Q: The target is a DUF3783 domain-containing protein from Clostridium: MNSSKNILVYGVEPSKILFLNSFFSKNRLPSCNCIDDSMENMIMSDILKDASKNTKCSSSKQSIIIFNNLSQVEMSTAIALIKKVLKPKPIFASITPNSITWTFAQLKEELINEKKFFEGK

The starting design is a 75-residue minibinder: SDEDVLDAAYLMMREARSVEQLRAVFEEAAKRSPRVRRYVRELKRKGRLDELLKELIADKSISYDEFLKKIEEFA

Where do they meet?

A: The target offers a hydrophobic patch of Phe67, Met75, Ile79, Phe92 and Ala93, with Gln72, Val73, Ser76, Lys83, Ser94, Glu114 and Phe118 also in the site. The binder lays helix 1 across the patch, while helix 2 meets target Gln72 and Val73. All structures here, and all gains, losses and ties, are computed rather than measured. Each variant is compared with the parent sequence, the best design so far.

Q: What happens with Leu11 to Lys plus Glu15 to Lys in binder helix 1?

A: Leu11 rests against target Phe67, Met75, Phe92 and Ala93, and Glu15 hydrogen-bonds to target Ser94. The variant comes out far behind in the prediction, with no reliable placement. Burying a charge in the patch is a likely cause, though the mutations are not separated.

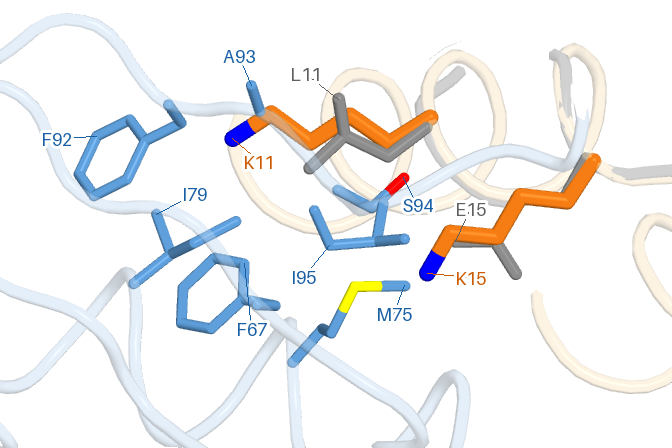
Leu11 to Lys and Glu15 to Lys are overlaid on the parent's pose, old side chains gray, new ones orange, and target residues including Phe92 and Ser94 blue. Throughout, dashed lines are the polar contacts of just the one model drawn; the discussion ignores those that don't recur across predictions.

Q: And Met12 to Val?

A: Met12, in helix 1, lies against target Gln72 and Met75. Valine puts the design far behind, and its position becomes uncertain. A short, branched side chain may fit poorly here.

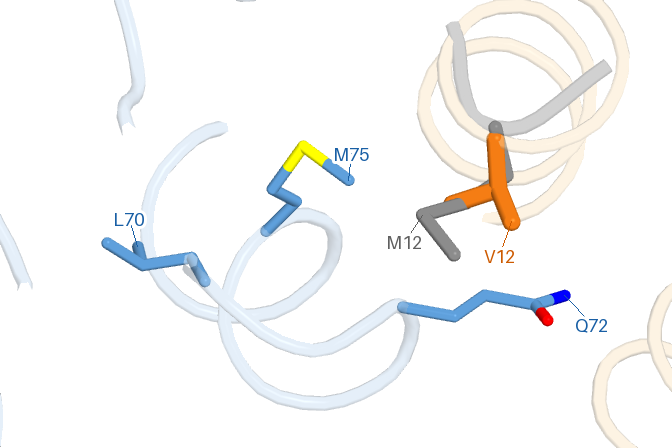
Met12 to Val is shown with target Leu70, Gln72 and Met75.

Q: What about Asp65 to Glu, in helix 5?

A: Asp65 has no consistent target contact. The prediction is about level, so the parent sequence stays. Glu65 reaches target Phe118, while binder Glu3 pairs with target Lys89 and binder Arg17 meets target Pro97, without evident benefit.

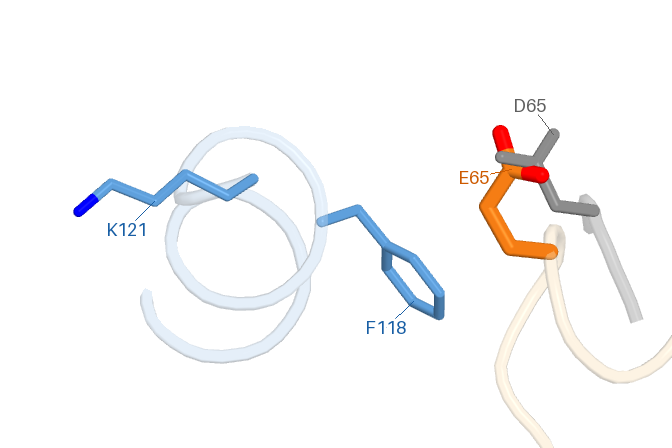
Asp65 to Glu appears with target Phe118 and Lys121.

Q: How does Glu15 to Ile fare?

A: This replaces the hydrogen-bond partner of target Ser94. It comes out far behind, with no dependable pose whose contacts could explain why.

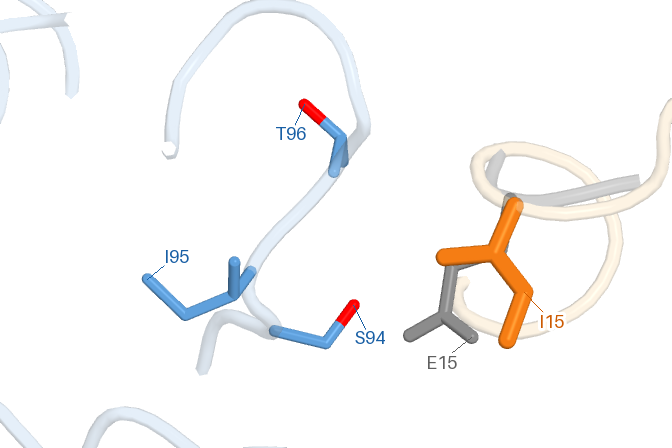
Glu15 to Ile is overlaid on the parent's pose near target Ser94, Ile95 and Thr96.

Q: What about Val5 to Phe with Ala29 to Met?

A: Val5 in helix 1 grazes target Ser76, and Ala29 in helix 2 grazes target Gln72. The pair falls far behind and cannot be placed confidently. Either larger side chain might crowd the interface or the binder's own helices.

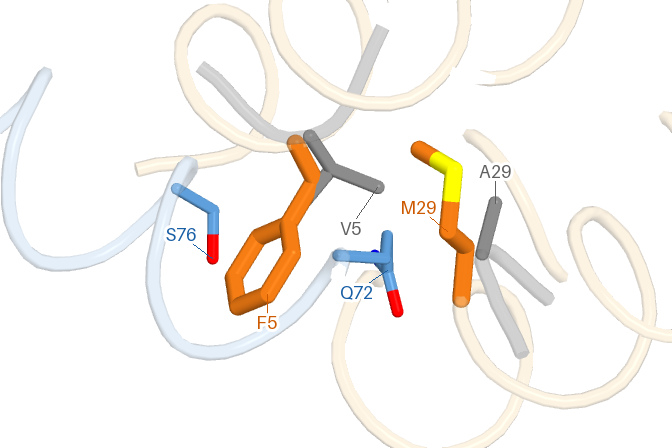
Val5 to Phe and Ala29 to Met appear with target Gln72 and Ser76.

Q: And Arg32 to Met?

A: Arg32, in helix 2, leans on target Val73. The prediction puts this variant far behind. No clear arrangement emerges, leaving the cause open.

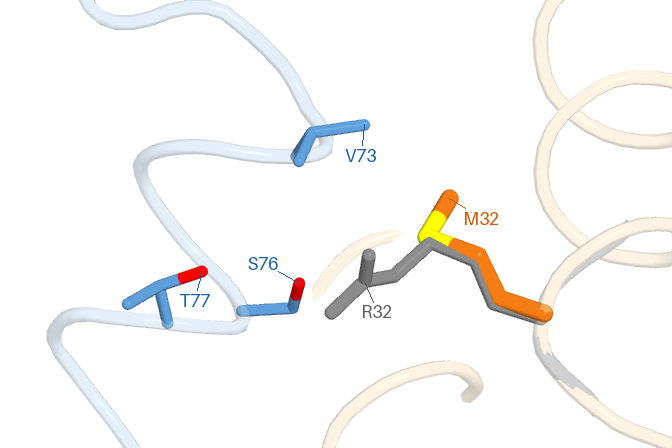
Arg32 to Met is overlaid on the parent's pose near target Val73 and Ser76.

Q: What does Arg14 to Lys do?

A: Arg14, in helix 1, forms a salt bridge with target Glu114. The variant comes out about even and is not kept. Lysine preserves the bridge, and binder Tyr10 adds a hydrogen bond to the same glutamate. Either positive side chain seems to serve.

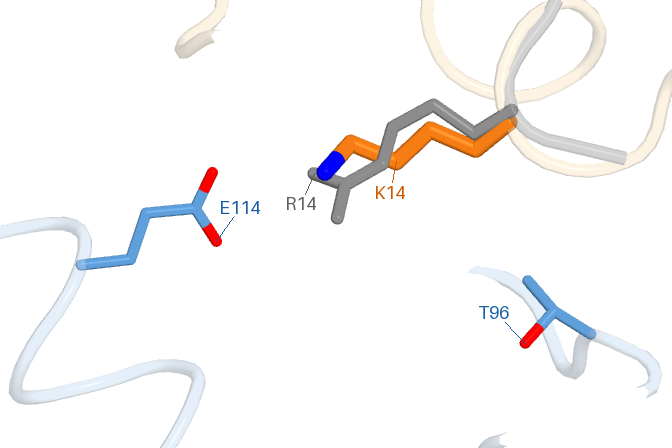
Arg14 to Lys is shown with target Thr96 and Glu114.

Q: How about Met12 to Phe?

A: This again replaces the methionine against target Gln72 and Met75. It comes out behind, without a trustworthy pose. A rigid ring may not settle where a flexible chain does.

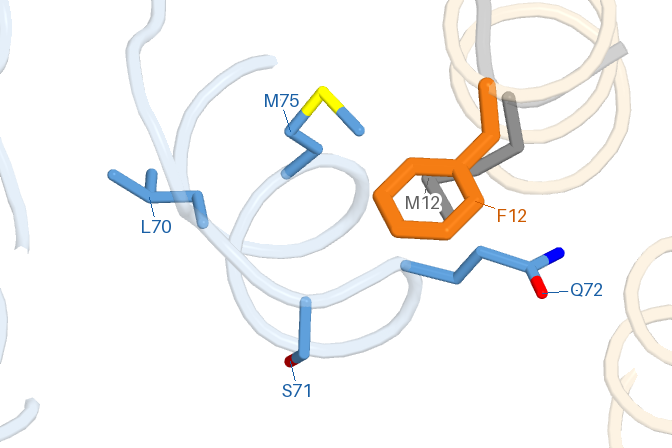
Met12 to Phe appears with target Gln72 and Met75.

Q: And Ala8 to Val with Ala29 to Met?

A: Ala8, in helix 1, sits against target Met75 and Ser76, while Ala29 brushes target Gln72. This variant lands far behind, its placement unresolved. Space at position 8 may be tight, but Met29 appears in both losing pairs and could be responsible.

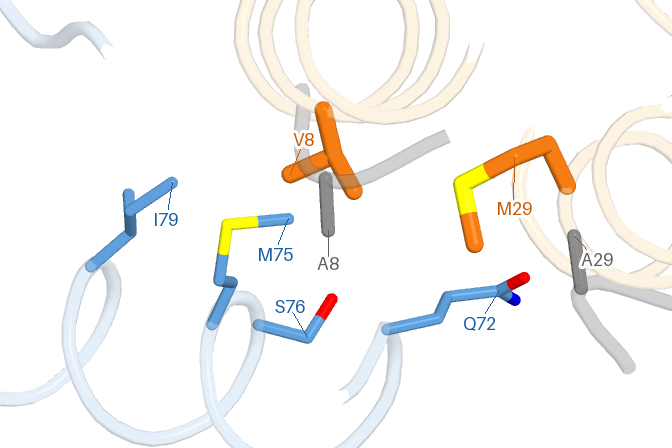
Ala8 to Val and Ala29 to Met appear with target Gln72, Met75 and Ser76.

Q: What happens with Val25 to Tyr?

A: Val25, in helix 2, touches target Gln72 and makes a backbone hydrogen bond to it. Tyrosine comes out behind in the prediction. The pose is uncertain, perhaps because the ring is too bulky.

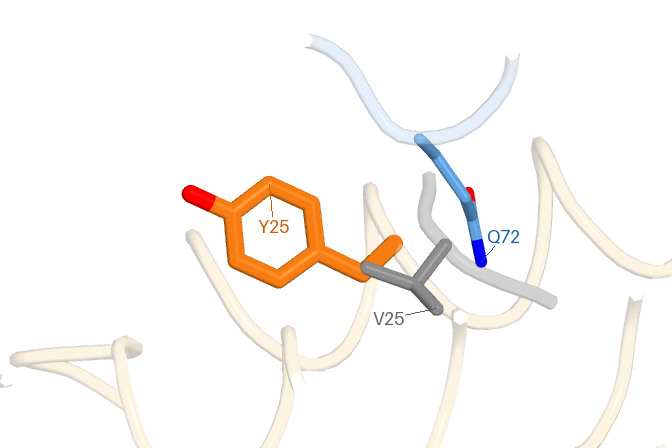
Val25 to Tyr is shown with target Gln72.

Q: And Met12 to Gln?

A: The methionine's neighbors are still target Gln72 and Met75. This variant comes out ahead and becomes the parent sequence. Gln12 keeps both contacts and hydrogen-bonds to target Gln72. Binder Ala29 gains a backbone hydrogen bond to that residue too, and binder Arg17 meets target Pro97, while binder Val25 and Glu28 lose their packing against target Gln72 and Val73, respectively. Unlike valine or phenylalanine, glutamine resembles methionine in reach and flexibility, and its polar tip probably suits this edge of the patch.

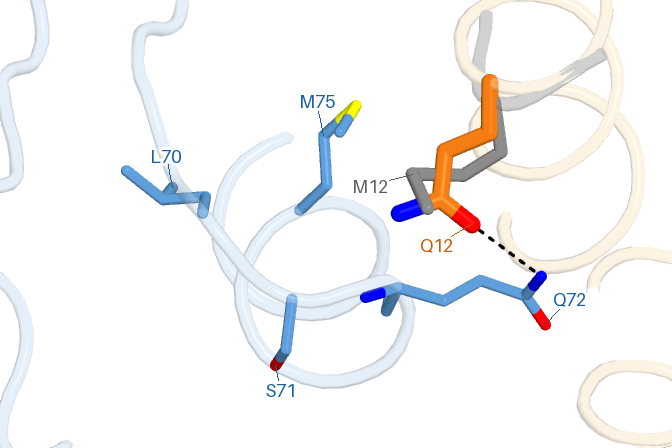
Met12 to Gln appears with target Gln72 and Met75.

Q: What about Asp7 to Ile with Leu53 to Ala?

A: Asp7, in helix 1, touches target Ile79 and forms a salt bridge with target Lys83. Leu53, in helix 4, has no lasting target contact. The pair comes out far ahead, and both mutations carry forward. Ile7 gives up the bridge but stays against target Ile79, and binder Ala8 gains contact with target Gln72. A hydrophobic neighbor plausibly suits the patch better, although Ala53, still without a steady target contact, may contribute through the binder's fold.

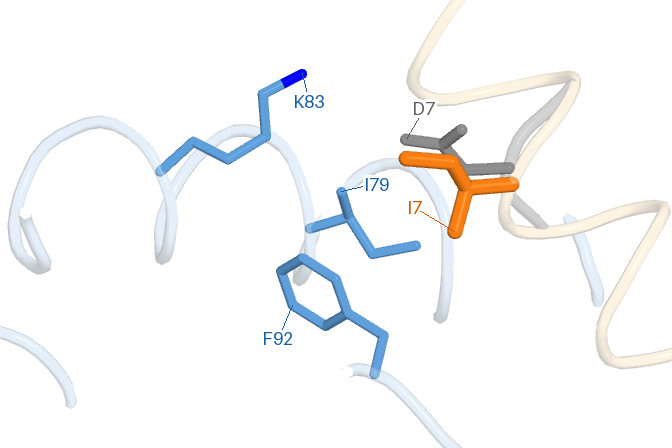
Asp7 to Ile is shown with target Ile79, Lys83 and Phe92.

Q: How does Leu11 to Arg fare?

A: Leu11 occupies the hydrophobic patch and now also makes a backbone hydrogen bond to target Ser94. Arginine falls far behind, with no convincing placement. As with lysine, the patch probably disfavors a buried charge.

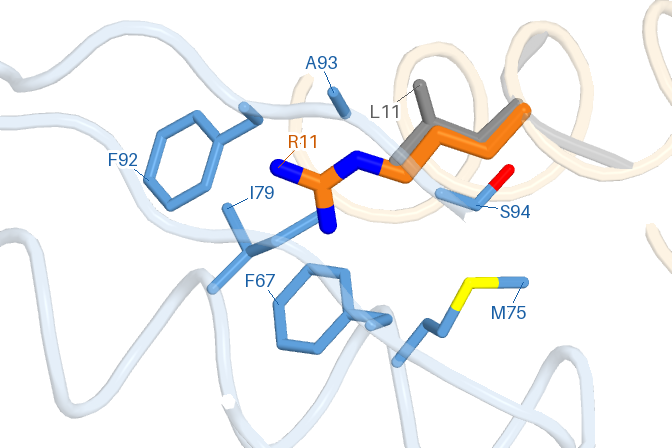
Leu11 to Arg is overlaid on the parent's pose near target Phe67, Met75 and Phe92.

Q: What about Arg32 to Met together with Asp65 to Glu?

A: Here Arg32 touches target Val73 and hydrogen-bonds to target Ser76, while Asp65 meets target Phe118. The prediction is roughly a tie, and neither mutation is kept. Met32 lies against target Gln72 and Val73, and Glu65 only skims target Phe118. Binder Glu28 regains target Val73, but target Gln72 loses its contact with binder Ala8 and its hydrogen bonds with binder Gln12 and Ala29. These shifts do not explain why Met32 is tolerated in this setting.

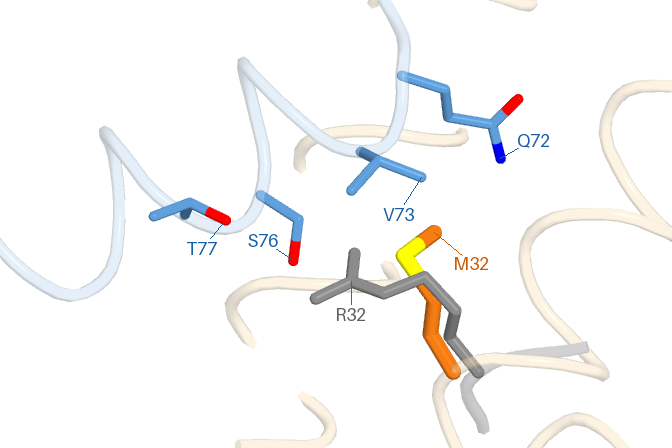
Arg32 to Met appears with target Gln72, Val73 and Ser76.

Q: And Lys60 to Pro?

A: Lys60 sits in a loop without persistent target contact. The variant comes out about level, leaving the parent sequence unchanged. Pro60 grazes target Asn98, and binder Glu15 adds packing against target Ser94. The position seems peripheral.

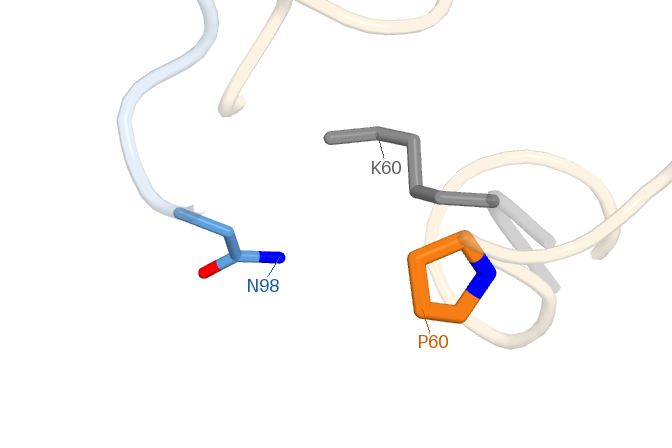
Lys60 to Pro is shown with target Asn98.

Q: What does Ile7 to Pro do?

A: Ile7 rests on target Ile79. Proline comes out far behind. It hardly reaches that residue and, lacking a backbone amide hydrogen, probably disturbs helix 1.

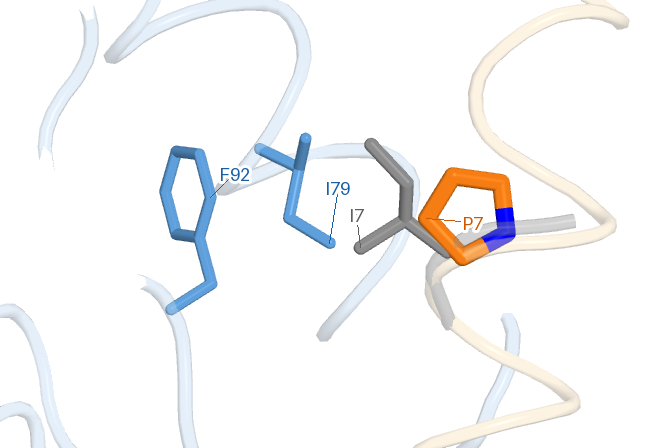
Ile7 to Pro appears with target Ile79 and Phe92.

Q: How about Glu15 to Ile with Val25 to Lys?

A: Glu15 hydrogen-bonds to target Ser94, and Val25 has its backbone bond to target Gln72. Together the mutations come out behind. Ile15 lightly touches target Ser94, Ile95 and Thr96, while Lys25 keeps the bond and presses against target Gln72. Binder Gln12 moves its hydrogen bond from there to the backbone of target Leu70, and binder Ala8 and Arg17 lose target Gln72 and Pro97, respectively. This rearrangement may be the cost.

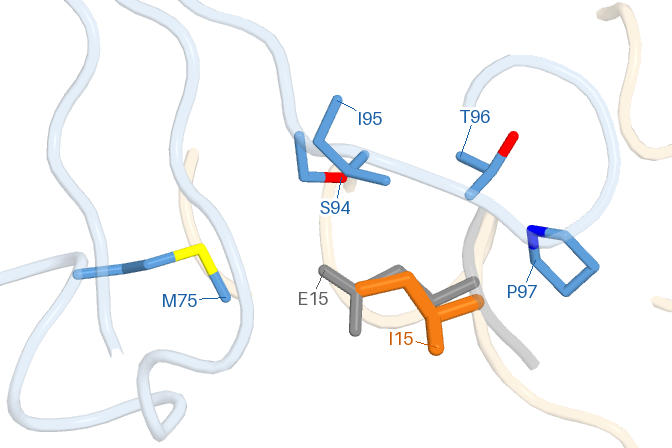
Glu15 to Ile is shown with target Ser94, Ile95 and Thr96.

Q: And Glu15 to Ile alone, on this parent sequence?

A: Again the glutamate bonded to target Ser94 is replaced. The variant comes out ahead and becomes the parent sequence, which implicates Lys25 in the preceding loss. Ile15 only brushes target Ser94, Ile95 and Thr96. Binder Glu28 regains target Val73, while binder Gln12 and Ala29 lose their hydrogen bonds to target Gln72. These contacts do not explain the gain. Since the same mutation falls far behind in the starting design, its effect apparently depends on the mutations adopted since.

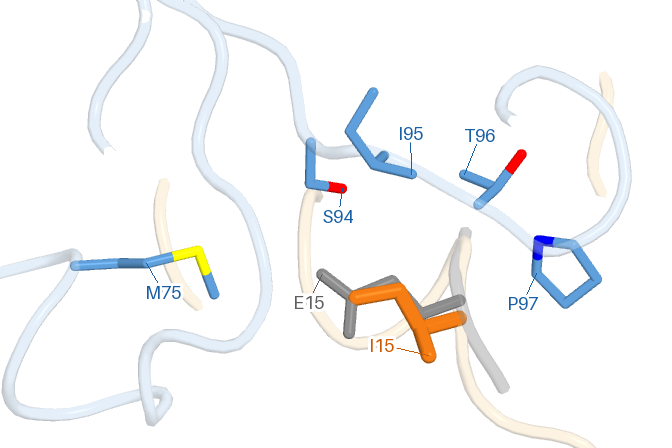
Glu15 to Ile appears with target Met75, Ser94, Ile95 and Thr96.

Q: What does Val25 to Tyr do now?

A: Val25 still makes its backbone bond to target Gln72. The prediction places tyrosine far behind. That bond survives and binder Gln12 and Ala29 recover theirs, but binder Glu28 loses target Val73. Bulk here may shift helix 2 unfavorably, despite the added hydrogen bonds.

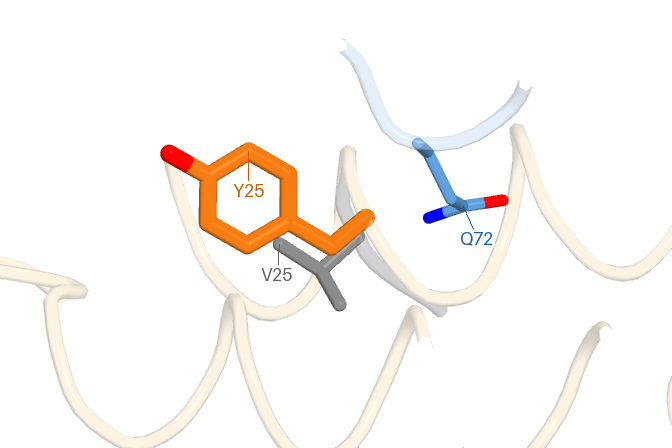
Val25 to Tyr appears with target Gln72.

Q: Which design is best overall?

A: It combines Asp7 to Ile, Met12 to Gln, Glu15 to Ile and Leu53 to Ala: SDEDVLIAAYLQMRIARSVEQLRAVFEEAAKRSPRVRRYVRELKRKGRLDELAKELIADKSISYDEFLKKIEEFA

It comes out far ahead of the start, with a confidently predicted interface.

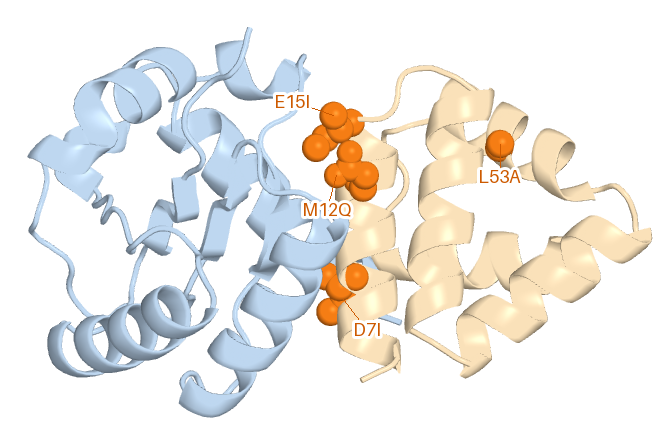
The final complex shows the target pale blue, the binder pale orange and the mutated side chains as orange spheres.

Q: What does this target want from a binder?

A: The predictions favor a helix with a hydrophobic center: Leu11 against target Phe67, Met75, Phe92 and Ala93, Ile7 against target Ile79 and Phe92, and probably a small residue at position 8. Ile7 shares its credit with Ala53. Flexible, polar glutamine does best at position 12, while isoleucine at 15 helps only in the later background.

Around that center, binder Glu3 and Asp4 pair with target Lys83, Glu3 also with target Lys89, and a positive residue at 14 with target Glu114. Binder Val25, Glu28 and Arg32 cover target Gln72 and Val73, and binder Ser63, Asp65 and Glu66 meet target Phe118. In the binder, the predictions disfavor positive charge at 11, proline at 7, valine or phenylalanine at 12, and tyrosine or lysine at 25.